Mutating an antibody against a DUF3455 protein

A tryptophan lies on a strand near the end of the target's chain, its broad ring part of a site where leucines and a phenylalanine mingle with polar side chains. The target was a DUF3455 domain-containing protein from Pseudomonadota, possibly a single domain of it, and the binder was an antibody Fv. All structures and binding effects described here were computed, not measured.

Target sequence: MAMETVGIGQITYECRAKKDMAAEHEWVFVGPDAKLQTRSGTVIGKYWGPPATWENNDGSKITATQLAVAPAGAGNIPLQLVKANPATGMGAMQGVTFIQRVSTKGGVAPSMACGAANLGSKQIVQYQADYIFWKAA

Starting antibody: VH: EVQLVESGGGLVQPGGSLRLSCAASGFTLRDSFMTWVRQAPGKGLEWVSYISPKDVFIYYADSVKGRFTISRDNSKNTLYLQMNSLRAEDTAVYYCARLFFLLYPDDFGVWGQGTLVTVSS VL: DIQMTQSPSSLSASVGDRVTITCQASQDIDDLLNWYQQKPGKAPKLLIYDATNLATGVPSRFSGSGSGTDFTFTISSLQPEDIATYYCQQFKNNTITFGQGTKVEIK

Structure prediction before any mutation:
């Protein structure tokens, strides 16, 4: 049994030095901030973090552990399969066992350089994806 | 009752092809996370491939990548493993399995009985 | 790929003994590790899922612990019916990997 949603929003990245190479820098994923809607556009929740959290309007929410990713083409964050952790709160997120992120658009790290001159700066990018929540029938 | 029944094993020459089938009953295969696992005679378990619900995530062990293809026919509730360019080291009992993934409250891993594939000249 | 190194490859113990099997992952796999029992001529049977959780119907003498890279499987009091080969199995980084197995025998 599946509940299908569309996530629309943004991802924050931060410019940080690489741990083992102090002269090298990278954009590091910080967290998402997105609305979760039905395909007809009714907002039913949000996807936020850190940690990455799917929350229904009824207050129930889940976090997850990543199992697999797959490429989704240039400019798009990967497709993702996660194992859901047990939900907190009573509601629609109870009994969700895993989530698939599919049909991803945008959300990749900024193309601008990350280096000593902008260390610690944050950039916000737009993205959209489908989130499919799976429950036992 | 949940069951998986493999078929299609047999003797095949190196370089040959074989298609294994896994008939599922008691559950909808389309919505399940399905795998192939093999075991060479006297050896340990080796994962071969899996396919996720909606066929979004499909992965193969390096030893079979490019030669084997996992698929399913939802109208027949049947999982397949197409094995091409077979080699002697592919000789094994092949199991299909619905691995534990918390998709069903009582799902503690369902395995078929296995089908033997022998690759020999 | 994540490699799983299982120790020992075989062991022999007496009925009633505490038996310990370890599994080490080549990288952090959180708690995404399962333990299986396989008796000769049979398909594997799930015993422990997500490192520590006992599968339904599995006797309480079986247990698992650990997270990250180091995992332990324990039989608190070995019984004659526990003669089998035991495997750890991970599923984190796109692919599934089994340990090489541990054959458990009675002295």
């Amino acid at each position: 049994m599946a509940m299908e949603t569309v996530g629309i929003g943004q991802i924050t990245y931060e410019c940080r030095a690489k741990k083992d190479m102090a002269a090298e820098h990278e954009w590091v994923f910080v967290g998402p901030d997105a609305k979760l809607q039905t395909r007809s556009g009714t907002v039913i929740g949000k996807y936020w973090g850190p940690p990455a959290t799917w929350e229904n309007n009824d207050g129930s929410k889940i976090t997850a552990t990543q199992l697999a990713v797959a490429p989704a083409g240039a400019g798009n964050i990967p497709l993702q399969l996660v194992k859901a952790n047990p939900a907190t709160g009573m509601g629609a997120m109870q009994g969700v066992t895993f989530i698939q992120r599919v049909s991803t658009k945008g959300g990749v790290a900024p193309s601008m350089a990350c280096g000593a001159a902008n260390l610690g700066s944050k950039q916000i990018v737009q993205y959209q994806a489908d989130y499919i929540f799976w429950k036992a029938a | 009752e949940v069951q998986l029944v493999e078929s299609g094993g047999g003797l095949v020459q190196p370089g040959g092809s074989l298609r294994l089938s896994c008939a599922a009953s008691g559950f909808t295969l389309r919505d399940s996370f399905m795998t192939w696992v093999r075991q060479a005679p006297g050896k340990g378990l080796e994962w071969v491939s899996y396919i996720s619900p909606k066929d979004v995530f499909i992965y193969y062990a390096d030893s079979v990548k490019g030669r084997f293809t996992i698929s399913r026919d939802n109208s027949k509730n049947t999982l397949y493993l197409q094995m091409n360019s077979l080699r002697a080291e592919d000789t094994a009992v092949y199991y299909c399995a619905r691995l534990f993934f918390l998709l069903y409250p009582d799902d503690f891993g369902v395995w078929g009985q296995g089908t033997l594939v022998t690759v020999s000249s | 790929d994540i490699q799983m190194t299982q120790s020992p490859s075989s062991l022999s113990a007496s009925v009633g003994d505490r038996v310990t099997i370890t599994c080490q992952a080549s990288q952090d796999i959180d708690d995404l590790l399962n333990w299986y029992q396989q008796k000769p001529g049979k398909a594997p049977k799930l015993l422990i899922y997500d490192a520590t959780n006992l599968a339904t119907g599995v006797p309480s003498r079986f247990s698992g612990s650990g997270s990250g890279t180091d995992f332990t499987f324990t039989i608190s009091s070995l019984q004659p019916e526990d003669i089998a080969t035991y495997y750890c199995q991970q599923f984190k980084n796109n692919t599934i990997t089994f340990g090489q197995g541990t054959k458990v025998e009675i002295k």

Numbering runs sequentially along each chain, with no antibody numbering scheme. Each mutant was compared with the parent sequence, meaning the best design up to that point.

The first mutation was heavy-chain Phe57Glu, in CDR-H2. The phenylalanine lay against target Ala68, Val69, Ala70, Leu79, Gln80, Leu81 and Gln100. The mutation was predicted to weaken binding severely, and the mutant could not be placed reliably on the target. A charged carboxylate was probably a poor substitute for a ring on this largely nonpolar patch.

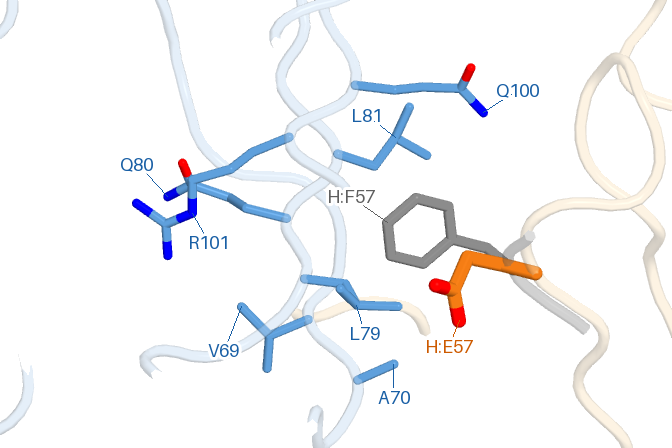
Heavy-chain Phe57Glu laid onto the parent's pose near target Val69, Leu79, Leu81 and Gln100, with the old side chain gray, the new one orange and target residues blue. In every panel, a dashed line is a polar contact in that particular model; the text counts only contacts that most of the models share.

Light-chain Phe91Leu altered a CDR-L3 ring that rested on target Leu67. The result was a large predicted loss, with no dependable model of the complex. Leucine is also hydrophobic, so the size or flat shape of the ring may have mattered.

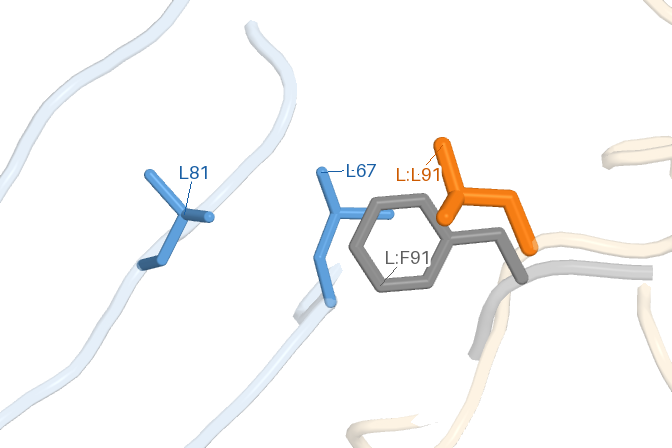
Light-chain Phe91Leu beside target Leu67 and Leu81.

Light-chain Phe91Ser put a small polar residue in place of the same ring against target Leu67. It was expected to hurt badly. The binding geometry again became uncertain, plausibly because serine offered little surface to cover the leucine.

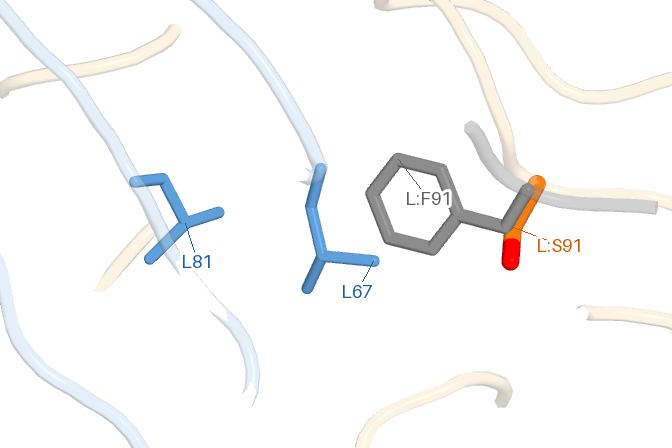
Light-chain Phe91Ser with target Leu67 and Leu81.

In CDR-H3, heavy-chain Phe101Tyr added a hydroxyl to a ring that touched target Leu67, Leu81 and Phe98. This was predicted to impair binding, and no trustworthy pose emerged. In this parent, the hydroxyl may have been hard to accommodate among those nonpolar side chains.

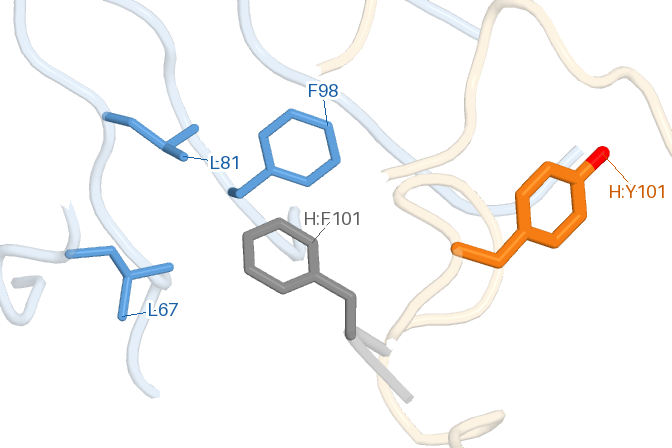
Heavy-chain Phe101Tyr laid onto the parent's pose among target Leu67, Leu81 and Phe98.

Heavy-chain Lys54Gly removed a CDR-H2 side chain that formed a salt bridge with target Glu4 and leaned on target Ile132 and Trp134. It brought a predicted gain, and the mutant became the parent sequence. The glycine only grazed Trp134, but heavy-chain Asp31 gained a hydrogen bond to the backbone of target Met1, and heavy-chain Val56 reached target Gln100. Light-chain Asp30 lost its hold on target Thr65, while light-chain Asp31 and Leu32 lost their salt bridge and packing, respectively, with target Lys83. Glycine's small size and flexibility may have let the antibody settle differently, outweighing those losses.

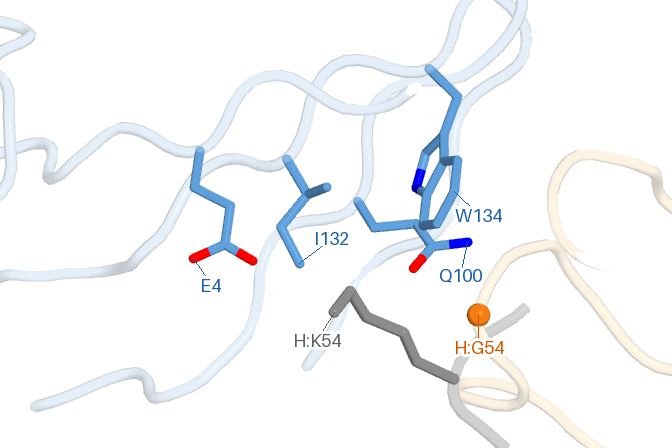
Heavy-chain Lys54Gly with target Glu4, Gln100, Ile132 and Trp134.

Heavy-chain Phe57Trp enlarged the ring that spanned target Ala68 to Ala70, Leu79 to Leu81, and Gln100. The predicted loss was large. Tryptophan kept much of that footprint but missed Val69 and Ala70, and heavy-chain Val56 came away from Gln100. Together with the glutamate result, this suggested a patch suited to a nonpolar ring of phenylalanine's size.

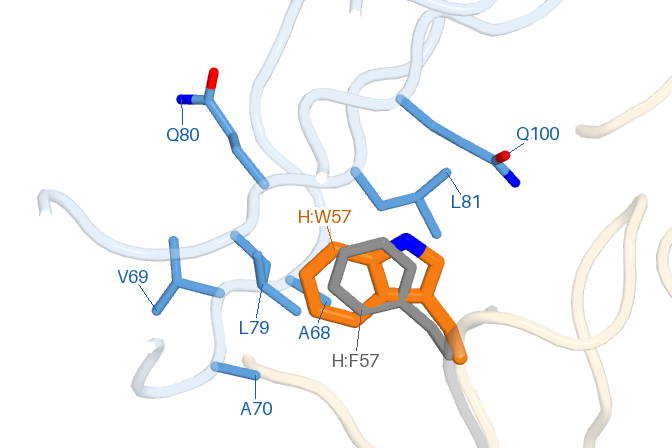
Heavy-chain Phe57Trp against target Ala68, Val69, Ala70, Leu79, Leu81 and Gln100.

Heavy-chain Asp31Tyr changed the CDR-H1 aspartate that now hydrogen-bonded to the backbone of target Met1 and touched both Met1 and Trp134. It was predicted to be very harmful. The tyrosine still met both residues, but the hydrogen bond was gone, and heavy-chain Phe101 lost contact with target Leu67 and Lys83. The bulky ring may have shifted the antibody enough to disturb another loop.

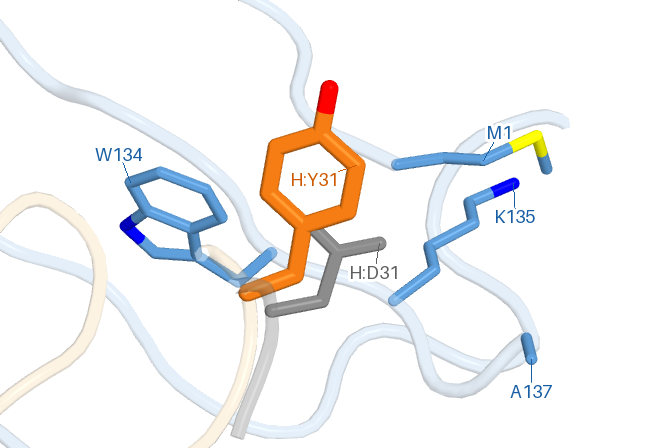
Heavy-chain Asp31Tyr near target Met1, Trp134 and Lys135.

Heavy-chain Asp31Val replaced that same aspartate, bonded to target Met1 and resting on Trp134, with a small branched residue. It was predicted to be harmless but no real improvement, so the parent stayed. Valine gave up Met1 and touched target Trp134 and Ala136, while heavy-chain Ser52 picked up target Leu81 and heavy-chain Leu103 reached target Gly95. The hydrogen bond therefore seemed replaceable, making bulk the likelier problem with tyrosine.

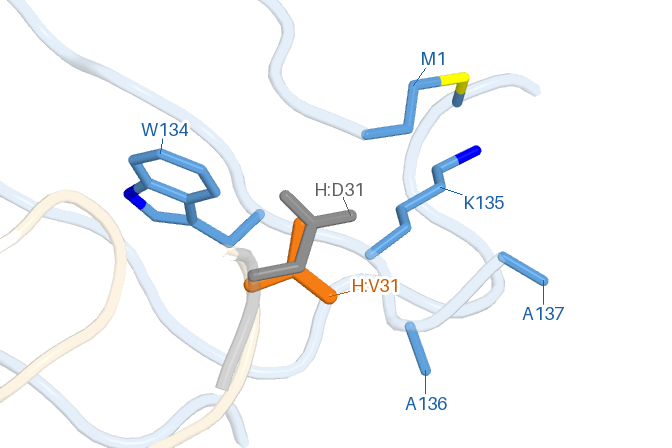
Heavy-chain Asp31Val near target Met1, Trp134 and Ala136.

Light-chain Phe91Arg introduced a long, positively charged side chain where the ring met target Leu67. Binding was predicted to weaken sharply, and the model found no convincing arrangement. Arginine probably made a poor partner for leucine, and target Lys83 nearby carried the same charge.

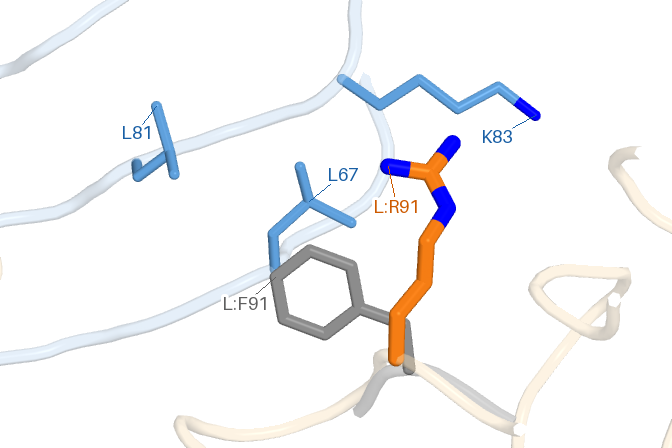
Light-chain Phe91Arg with target Leu67, Leu81 and Lys83.

Heavy-chain Phe101Tyr was then tried in the parent carrying Gly54, where the phenylalanine contacted target Leu67, Lys83 and Phe98. This time it was predicted to strengthen binding, and the mutant became the parent sequence. The tyrosine made no consistent contact with the target, and light-chain Asn93 lost a backbone hydrogen bond to Leu67, so the contacts did not explain the gain. In this model the adjacent heavy-chain Phe100 lay against Leu67, Lys83 and Phe98, which may have spared the hydroxyl from burial. The mutation's predicted effect evidently depended on heavy-chain position 54, the only difference between the two parents.

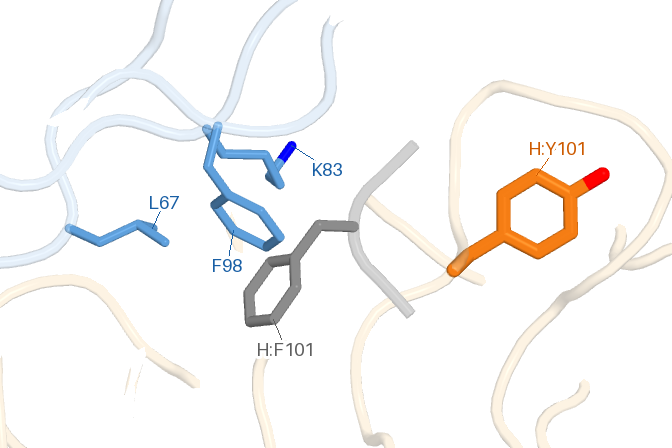
Heavy-chain Phe101Tyr with target Leu67, Lys83 and Phe98.

Heavy-chain Pro53Arg changed a CDR-H2 proline that nestled against target Phe98 and Trp134 and hydrogen-bonded through its backbone to target Gln100. A large predicted loss followed, and the pose was left unresolved. Proline's compact ring probably both fitted the aromatic surface and braced the loop, roles that a long, flexible arginine would struggle to fill.

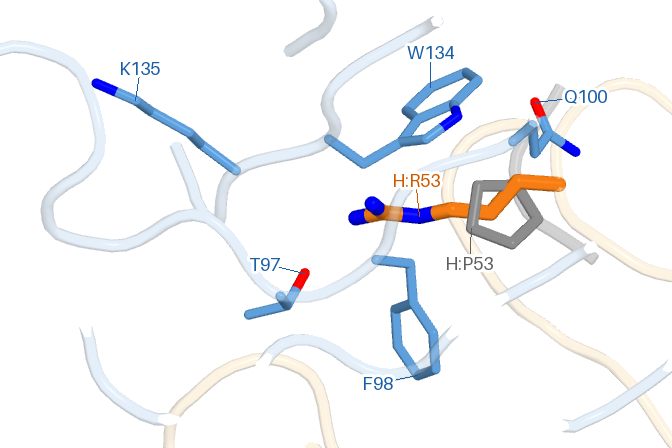
Heavy-chain Pro53Arg near target Phe98, Gln100 and Trp134.

Light-chain Asp30Thr affected a CDR-L1 residue that only brushed target Thr65. The mutation was expected to hurt considerably. Threonine touched Thr65 just as lightly, and light-chain Asn93 regained its backbone hydrogen bond to target Leu67. These contacts did not account for the loss, though the aspartate's charge or its effect on loop shape may have counted.

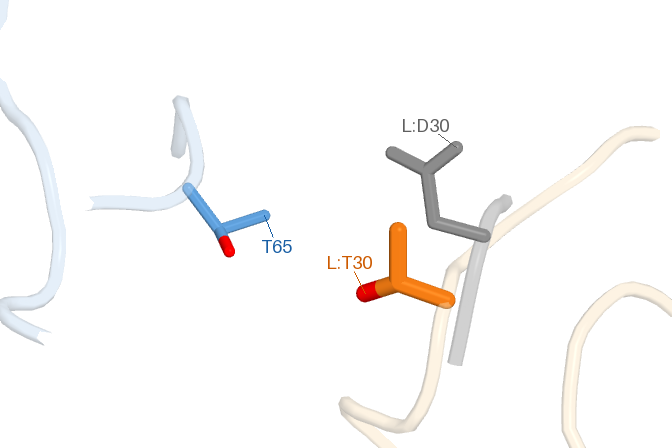
Light-chain Asp30Thr beside target Thr65.

Heavy-chain Asp31Trp placed the largest side chain at the position that hydrogen-bonded to target Met1 and touched Trp134. It was predicted to impair binding greatly. The new ring contacted both residues without the hydrogen bond, and heavy-chain Arg30 lost its contact with Trp134. With valine tolerated and both aromatics disfavored, crowding was the likely cause.

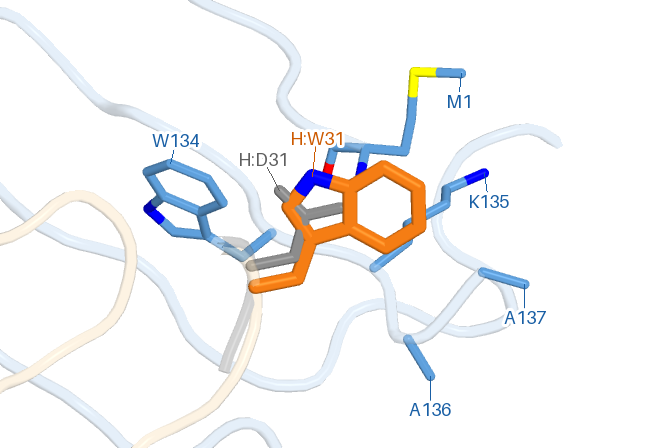
Heavy-chain Asp31Trp near target Met1, Trp134 and Ala136.

Light-chain Phe91His exchanged the ring on target Leu67 for a smaller, polar one. This came out as a large predicted loss, with no reliable placement of the antibody. Alongside leucine, serine and arginine, it suggested that the position needed size, flatness and nonpolar character together.

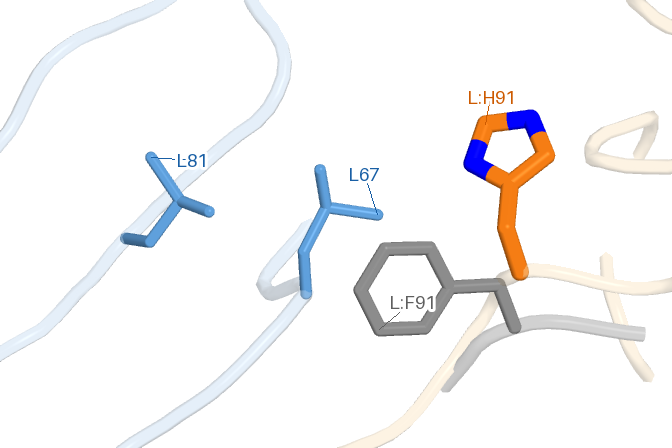
Light-chain Phe91His beside target Leu67 and Leu81.

The best design carried heavy-chain Lys54Gly and Phe101Tyr. It was predicted to bind far better than the starting antibody, and its interface was modelled with confidence.

Final antibody: VH: EVQLVESGGGLVQPGGSLRLSCAASGFTLRDSFMTWVRQAPGKGLEWVSYISPGDVFIYYADSVKGRFTISRDNSKNTLYLQMNSLRAEDTAVYYCARLFYLLYPDDFGVWGQGTLVTVSS VL: DIQMTQSPSSLSASVGDRVTITCQASQDIDDLLNWYQQKPGKAPKLLIYDATNLATGVPSRFSGSGSGTDFTFTISSLQPEDIATYYCQQFKNNTITFGQGTKVEIK

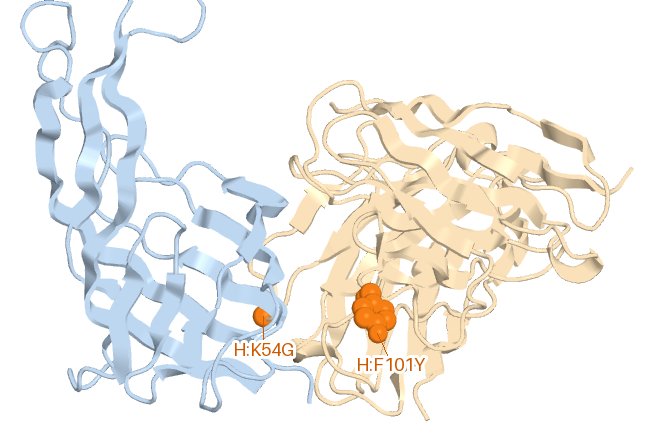
The final complex, with the target pale blue, the antibody pale orange and the side chains that differ from the start shown as orange spheres.

For this target, the predictions favored close-fitting nonpolar rings over its strands: heavy-chain Phe57 across the patch around target Ala68, Leu79 and Leu81, light-chain Phe91 on target Leu67, and heavy-chain Pro53 against target Phe98 and Trp134. Heavy-chain Phe33 and Phe100 added aromatic cover in the final model. Polar support came from heavy-chain Ser52 bonding to target Gln100, heavy-chain Tyr59 and light-chain Asn94 bonding to the target backbone at Val69, and light-chain Asp50 pairing with target Lys83, although none of these supporting positions was mutated.

Near target Trp134, the predictions favored small residues, with glycine at heavy-chain 54 and aspartate or valine at heavy-chain 31. They favored tyrosine at heavy-chain 101 only with that glycine in place, and aspartate over threonine at light-chain 30. They argued against charges on the nonpolar patches, large aromatics at heavy-chain 31, and even similar-looking substitutes for heavy-chain Phe57 or light-chain Phe91.